# Recognition of a helical site on A7UA95 by a minibinder

The target is the protein with UniProt accession A7UA95, or possibly one domain of it: ASLSLLSISDLVPDLQFIFFWMSNAIEILYFIQQKSPAYMQTIELMDDKAGSKESLLSATISANEEAMTILEEVIMYTFQQCVYYITKTLYVVLPGLLDCNPFGTEPSSEQCRRAAGVCVCAVCVMPEAVRRVVSVFQTTSDLLQQYQVHSEIQSQMFAYLFFFTNVSLFNQLIDKGPARGWFQRSRVLQIQASVKILLDWAKGAGHNHLAQKFFAKFCSTVTILASPPQQLSQMSWKALCAEHPSLKPVQLHRILTQYQLMAELGPLPIWQPSSEDEAYIYRTVDLLESFENH

The starting design is an 81-residue minibinder: SKVRITIEVEGPPEVAEILAEVIRWLAEQAGAEEVEVRVEDGRVTITITGLSEEMAKYLLELIKRLAEKYGVKVTYEIEEL

Folding the sequences together gives this model.
């Protein structure tokens, strides 16, 4: 049994080994796939002097299928191992995004105050908690590039990491947010700033489309919670559902309830769910998302 | 420290020989100094020389999982160089 590791840097030697195997298995699989049609054509053109052409073709197809099956198992196994180690680390560091203050450094420094005309104490510095998360993504990117992993596999890896981040942060916010004060206005703005740092990393790394697709639920949640009351109170239930399709009705309802509490708003008629959504909300007690992608 | 791994594969000849070629390729990519594959009487023997002990352990774990999947019996020995 391996120890649970808190830092991605402690896992790099193991990840290098696993990425090495995965990358090379992928390359061999592609070579076999590309080579197989041409080789079958070569057999088809052979002189069938001994009547053995059909037997050779059959044996070649069988051998290629078995080799490809073995290589696909290697790729799947190594991909799963990479994801396991990376997400184990990511699970440990992600909660820090909800508690950190991306605006807060030594705010009482006289040097910070003396930078008059620019509020350097409010400058969005990458706090330790955000740096730990970004480091996981950056290390993954570096390893994928180091081993020249095929772009489709890189996309699948980051899609899963953004999905995992989405589920982890959303579930923690919903489950622990009331007790932790994470729905308070100042806290939501801090969370929004921390998320922006990660999204900026994703954009700079060329993964913006994956982040937009797989990190949508948490980002929508933060967007709603950060909205000024004057703007949000003018949006109907139907409009909010249309604006945030990643949120289930029960989840949107819970978010709006927390927003009303934070903003000291009473129930708003405009936020009343449709009759269909209300029935769904009444039947549904599970607000949390699953980490399983079956 | 460097090791030598001797792997014996018993099973249907087509599967055993293909698995041996996959193992040869994986070992070469892992930096093995020498890889020999012998096929004798339906038994395939693979000798991999020059991997670190850590790399050899990872390779052997992968080979064991593949062997279980395909119903091929694998035995091995590791010796230090």
């Amino acid at each position: 049994a391996s120890l649970s590791l808190l830092s991605i840097s402690d896992l790099v030697p193991d990840l290098q080994f696993i990425f090495f195997w995965m990358s090379n298995a992928i390359e061999i699989l592609y070579f076999i796939q590309q080579k197989s049609p041409a080789y079958m054509q070569t057999i088809e053109l052979m002189d069938d002097k001994a009547g053995s052409k059909e037997s050779l073709l059959s044996a070649t197809i069988s051998a290629n299928e078995e080799a490809m099956t073995i290589l696909e198992e290697v790729i799947m196994y190594t991909f799963q191992q990479c994801v396991y180690y990376i997400t184990k680390t990511l699970y440990v560091v992600l909660p820090g995004l909800l508690d950190c203050n991306p605006f807060g450094t030594e705010p009482s420094s006289e040097q910070c105050r003396r930078a008059a005309g620019v509020c350097v104490c409010a400058v969005c510095v990458m706090p330790e908690a955000v740096r730990r998360v970004v480091s996981v993504f950056q290390t993954t990117s570096d390893l994928l590039q180091q081993y020249q992993v095929h772009s489709e596999i890189q996309s699948q890896m980051f899609a899963y990491l953004f999905f995992f981040t989405n589920v982890s942060l959303f579930n923690q916010l919903i489950d622990k947010g009331p007790a932790r004060g994470w729905f308070q206005r100042s806290r939501v703005l801090q969370i929004q700033a921390s998320v922006k740092i990660l999204l900026d990393w994703a954009k700079g790394a060329g993964h913006n489309h994956l982040a937009q697709k797989f990190f949508a639920k948490f980002c929508s949640t933060v967007t709603i919670l950060a909205s000024p009351p004057q703007q949000l109170s003018q949006m109907s239930w139907k409009a909010l559902c249309a604006e945030h399709p990643s949120l289930k009705p029960v989840q949107l309802h819970r978010i709006l309830t927390q927003y009303q509490l934070m903003a000291e708003l009473g129930p708003l008629p405009i936020w009343q769910p449709s009759s269909e959504d209300e029935a769904y909300i009444y039947r549904t007690v599970d607000l949390l998302e699953s980490f399983e992608n079956h | 420290s460097k090791v030598r791994i001797t792997i014996e594969v018993e099973g249907p000849p087509e599967v055993a020989e293909i698995l041996a070629e996959v193992i040869r390729w994986l070992a070469e990519q892992a930096g093995a100094e020498e890889v020999e594959v012998r096929v004798e009487d339906g038994r395939v023997t693979i000798t991999i020389t020059g991997l670190s002990e850590e790399m050899a352990k990872y390779l052997l774990e992968l080979i064991k999982r593949l062997a279980e999947k395909y119903g091929v019996k694998v035995t091995y020995e590791i010796e230090e160089l």

The site lies on helices of the target. One stretch of its chain supplies the aromatic residues F17, F20 and W21, along with D14, N24, E27 and I28. Another supplies the nonpolar A67, I70, L71 and V74, together with E66, E73, Y77 and Q81.

All structures and outcomes described here are computed rather than measured, and real binding may differ. Each mutant is made from the best design so far and compared with it. The starting design has no reliably predicted position on the target, so its residues have no contacts to report.

## Binder helices 1 and 2

The first mutant combines Q29E and A30M in binder helix 1, adding a negative charge and a longer nonpolar side chain. It fares as poorly in silico as the starting design and is dropped. Its placement remains uncertain, so no contact can be trusted.

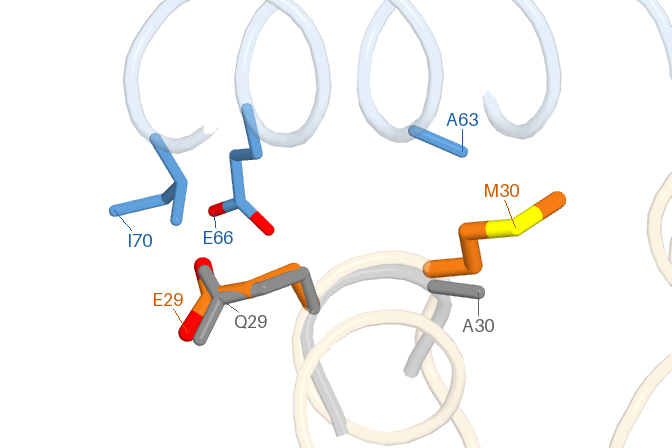
Q29E and A30M near target A63, E66 and I70, with the old binder laid onto the new pose, old side chains in gray, new ones in orange and target residues in blue. These views use one predicted model apiece and draw its polar contacts as dashes; a bond that most other predictions lack is treated as absent in the text.

The next mutant pairs Q29E with L62F, which puts an aromatic ring in binder helix 2. The computed result is no better than the start. The binder still lacks a dependable pose, and neither mutation is kept.

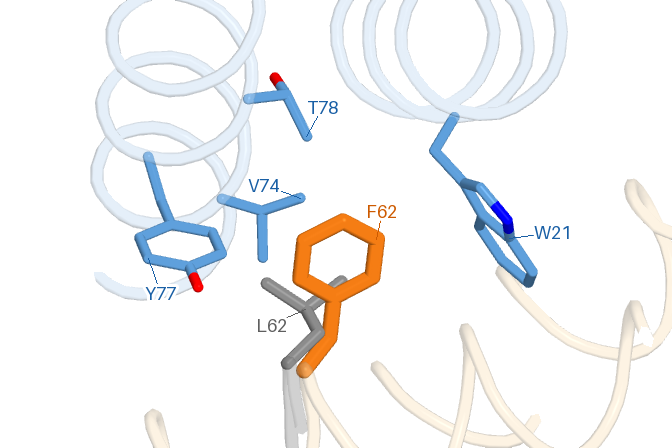
L62F with target W21, V74, Y77 and T78.

Q29E is then joined by R65L, which replaces a positive side chain in helix 2 with a branched hydrocarbon. This pair also leaves the poor prediction unchanged. No clear binding mode emerges, and the starting design stays in place.

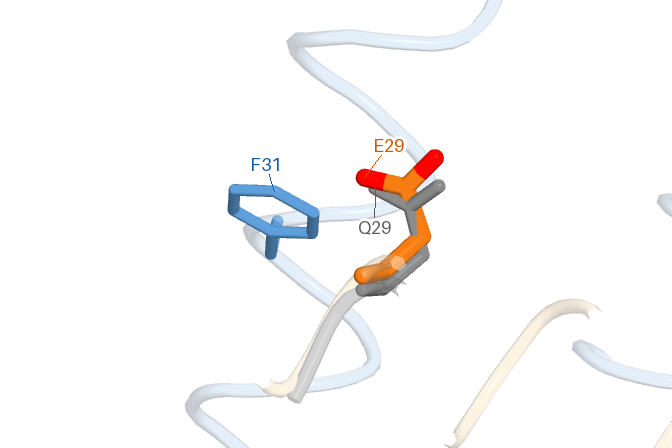
Q29E near target F31, with the old binder laid onto the new pose.

R65Y, made alone, replaces the same arginine with a ring bearing a hydroxyl group. The mutant outperforms the start in silico by a wide margin and becomes the best design so far. The binder now has a defined pose, in which its Y65 hydrogen bonds to target E73 and rests against target Y77. Tyrosine probably helps because it can serve an acidic neighbor and an aromatic one at once. Leucine, tried alongside Q29E, gives no such gain, which suggests that removing the positive charge is not the whole explanation.

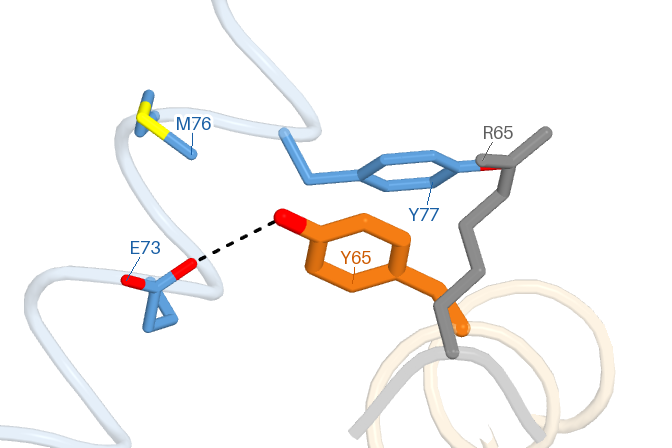
R65Y with target E73, M76 and Y77.

## Binder positions 29 and 65

The following mutant carries E14R, Q29E and the reversion Y65R. Beforehand, binder E14 has no consistent target contact, Q29 lies against target N24 and hydrogen bonds to E27, and Y65 engages target E73 and Y77. The combination is computed to be strongly unfavorable and is discarded. The defined pose is lost, plausibly because arginine returns to position 65, although the mutations are not tested separately here.

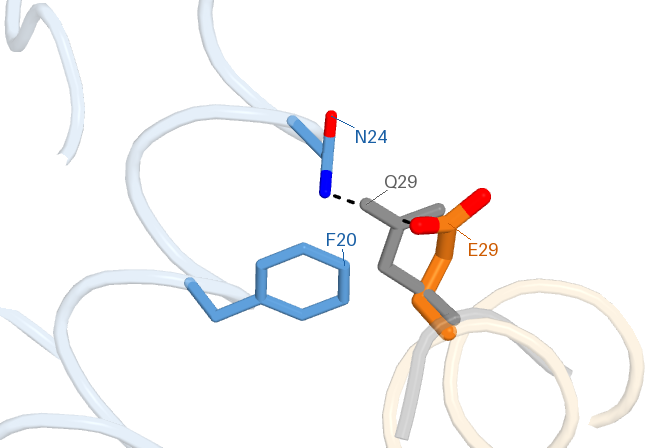
Q29E near target F20 and N24, with the old binder laid onto the new pose.

Q29Y with Y65R places a tyrosine where glutamine meets target N24 and E27, and removes the one beside target E73 and Y77. In silico, this mutant greatly underperforms the best design so far. It cannot be placed reliably, so a tyrosine at this point on helix 1 apparently does not substitute for the one on helix 2.

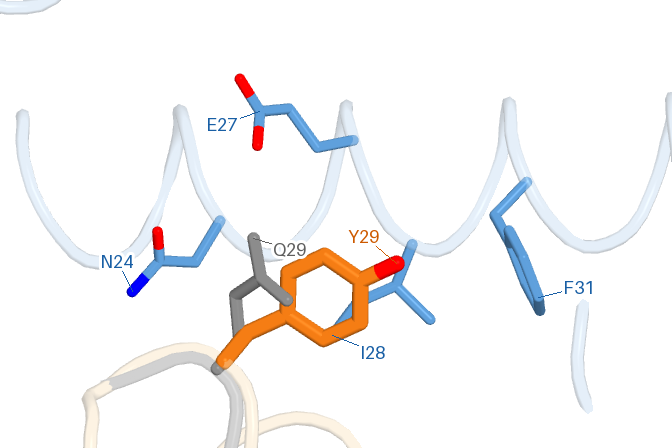
Q29Y with target N24, E27, I28 and F31.

Another mutant combines I18L with Q29E and Y65R. Binder I18 sits against target E66 and A67, and leucine keeps its size while shifting the branch point. The computed effect is again highly unfavorable. With the pose uncertain and arginine back at 65, little can be concluded about leucine at 18.

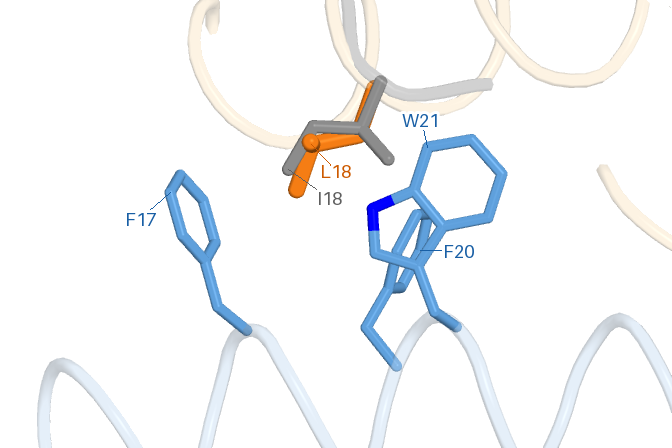
I18L near target F17, F20 and W21, with the old binder laid onto the new pose.

L19F, Q29W and Y65M come next. They enlarge a leucine that only grazes target I70, put a bulky ring in place of the glutamine at target N24 and E27, and exchange the tyrosine for a flexible nonpolar chain. The mutant underperforms severely in silico, leaving the R65Y single mutant as the best design so far. No trustworthy pose remains. Crowding along helix 1, loss of the tyrosine or both could be responsible.

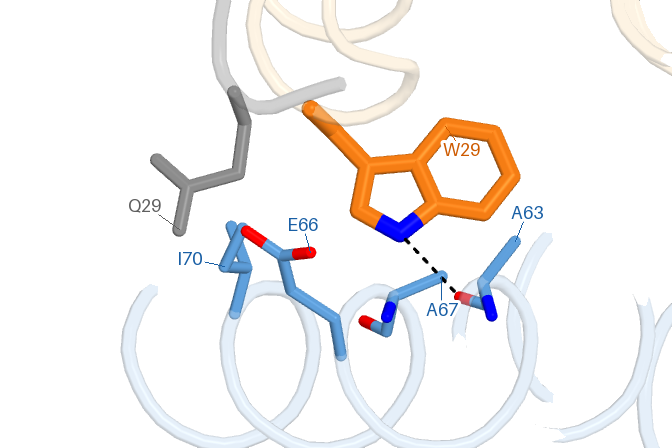
Q29W near target A63, E66, A67 and I70, with the old binder laid onto the new pose.

## The aromatic surface at target F17, W21 and Y77

Q29E is now combined with M55F and L62I. Binder Q29 starts out against target N24 and E27, M55 covers target F17, F20 and W21, and L62 lies among target W21, V74 and Y77. The set is computed to be slightly favorable, and all three mutations are carried forward.

Binder E29 touches target N24 and I28 but has no hydrogen bond to E27. Binder F55 contacts F17 and F20 and makes a backbone hydrogen bond with W21, while I62 adds target T78 to the leucine's partners. Binder Y65 also settles against target E73. Somewhat closer packing may explain the small gain, which cannot be assigned to one mutation. Glutamate at 29, present in several discarded mutants, is evidently acceptable in this setting.

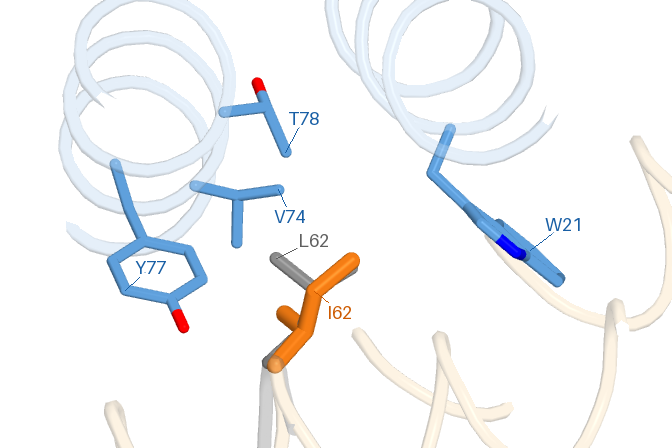
L62I with target W21, V74, Y77 and T78.

A broader mutant brings together E21Q, E54R, F55M, E61T and L81K. Binder E21 and L81 have no lasting contact with the target. In helix 2, E54 leans on target F17, F55 sits on F17 and F20, and E61 only brushes target Y77. This mutant far outperforms the best design so far in silico and replaces it.

Binder R54 keeps the contact with F17, the restored M55 regains packing against W21, and T61 rests on Y77. Binder Q21 and K81 still find no steady partner, and binder L26 trades its packing against target N24 for a backbone hydrogen bond. The mutations remove three negative charges and add two positive ones, which may suit a site containing the acidic D14, E27, E66 and E73. A better fit to the aromatic residues is another plausible cause, and this mutant does not separate the two.

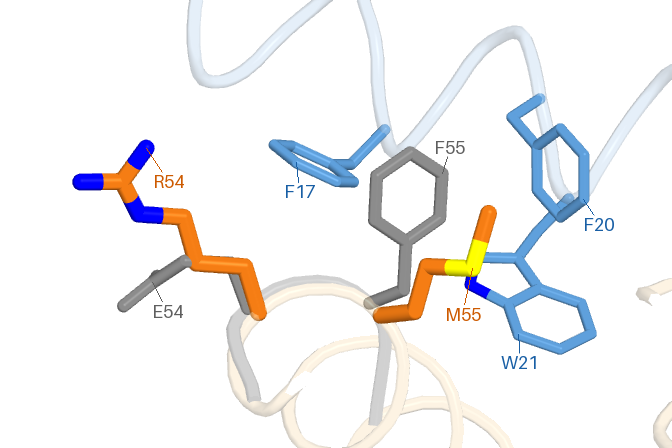
F55M and E54R with target F17, F20 and W21.

R54L and Y65M put nonpolar chains in place of the arginine on target F17 and the tyrosine at target E73 and Y77. The computed outcome is about the same, and the pair is not adopted. Binder L54 still touches F17 and M65 still touches Y77, but the hydrogen bond to E73 is gone. Binder I18 also loses target E66, T61 loses Y77, and L26 returns from hydrogen bonding to packing at N24. The tyrosine that first established a pose thus appears replaceable here, perhaps because the rest of the interface now holds the binder in position.

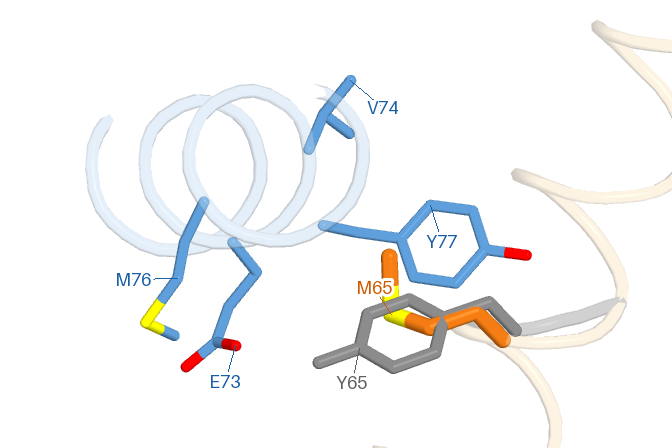
Y65M with target E73, V74, M76 and Y77.

T61M lengthens the binder residue resting on target Y77, while K81L restores leucine at a loop position with no steady target contact. The pair is computed to be favorable and gives the new best design so far. Binder M61 reaches target Q81 as well as Y77, L81 remains without a partner, and the backbone hydrogen bond between binder L26 and target N24 disappears. Methionine's longer reach is the likelier explanation, though a contribution from K81L cannot be excluded.

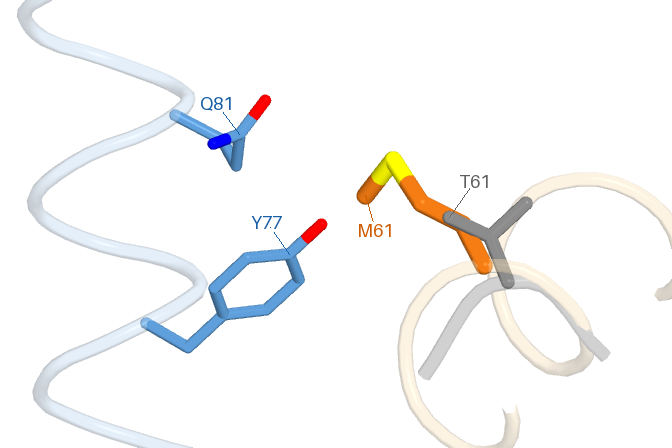
T61M with target Y77 and Q81.

## The center and rim of the interface

L26F enlarges a helix 1 residue that nestles against target W21, A25 and I28. The mutation is roughly neutral in silico, so leucine stays. Binder F26 keeps those partners, extends to target L71 and V74, and forms a backbone hydrogen bond with N24. However, binder V22 loses its contact with L71, and binder E29 comes close to the like charge of target E27. These gains and costs may cancel: a larger side chain can take over a neighbor's contact without improving the whole.

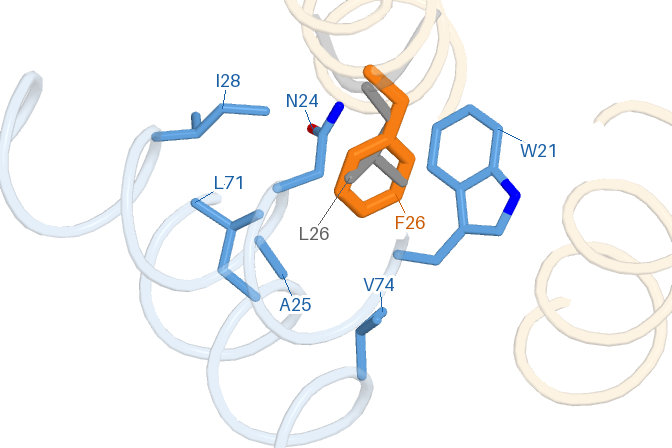
L26F with target W21, N24, A25, I28, L71 and V74.

E53K reverses the charge of a helix 2 residue that has no persistent contact with the target. The prediction hardly moves, and the mutation is not kept. Binder K53 finds no partner either, which suggests that making the binder more positive does not help at every position.

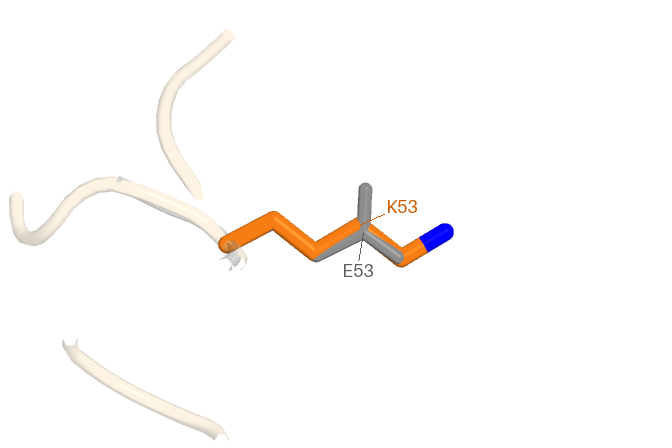
E53K, with no target residue close enough to be drawn.

R54I replaces an arginine that, in the best design so far, lies on target F17, hydrogen bonds to the backbone of P13 and forms a salt bridge with D14. The mutant performs about equally in silico, and arginine is retained. Binder I54 keeps only the F17 contact. Elsewhere, binder L26 gains packing and a backbone hydrogen bond at target N24, while binder K69 no longer packs against target E73. Together with the earlier leucine variant, this suggests that arginine's polar contacts add little net benefit, possibly because water competes for them at the rim.

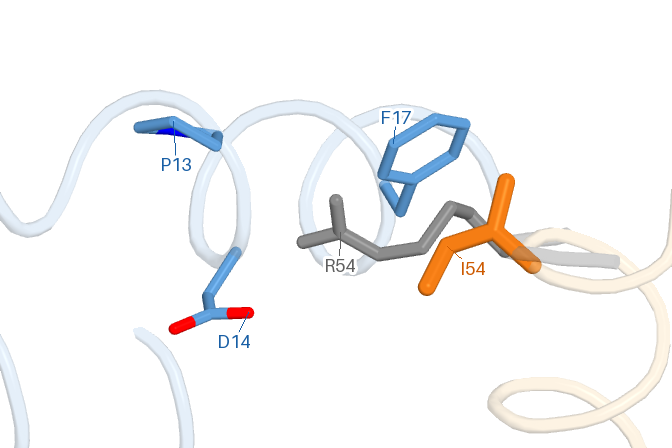
R54I with target P13, D14 and F17.

## The interface as a whole

The best design overall is the one produced by T61M and K81L: SKVRITIEVEGPPEVAEILAQVIRWLAEEAGAEEVEVRVEDGRVTITITGLSERMAKYLLMIIKYLAEKYGVKVTYEIEEL

It differs from the start by E21Q, Q29E, E54R, E61M, L62I and R65Y. It greatly outperforms the starting design in silico, and its interface is predicted with confidence.

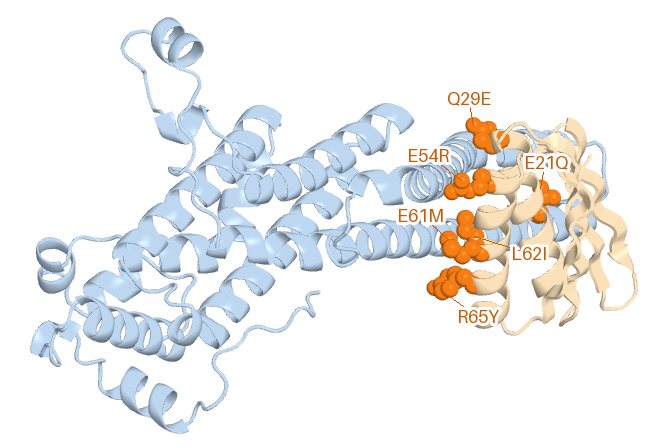
The whole final complex, with the target in pale blue, the binder in pale orange and side chains that differ from the start as orange spheres.

The predictions favor a binder that presents a broad nonpolar face on two helices. On helix 1, I18, L19, V22 and W25 cover the target surface around I28, I32, A67, I70 and L71. Binder L26, A30, L51, M55, L59 and I62 surround target W21, while L66 and Y70 meet target I70. Polar contacts border this face, with binder R54 and Y58 engaging target D14, and binder Y65 and K69 engaging target E73. Many of these positions are never varied, so their roles rest on the modelled structure alone.

The clearest preference is for tyrosine over arginine at binder position 65, although methionine is tolerated in a later design. With less certainty, because they arrive in groups, the predictions favor methionine at 55, isoleucine at 62, a long nonpolar chain at 61 reaching target Y77 and Q81, and fewer acidic residues on the contact face of helix 2. Position 54 accepts arginine, leucine or isoleucine, each of which lies against target F17.

The main thing to avoid is arginine at 65, since no design carrying it has a reliable pose. Extra bulk at 26 and a charge reversal at 53 bring no predicted gain in binding.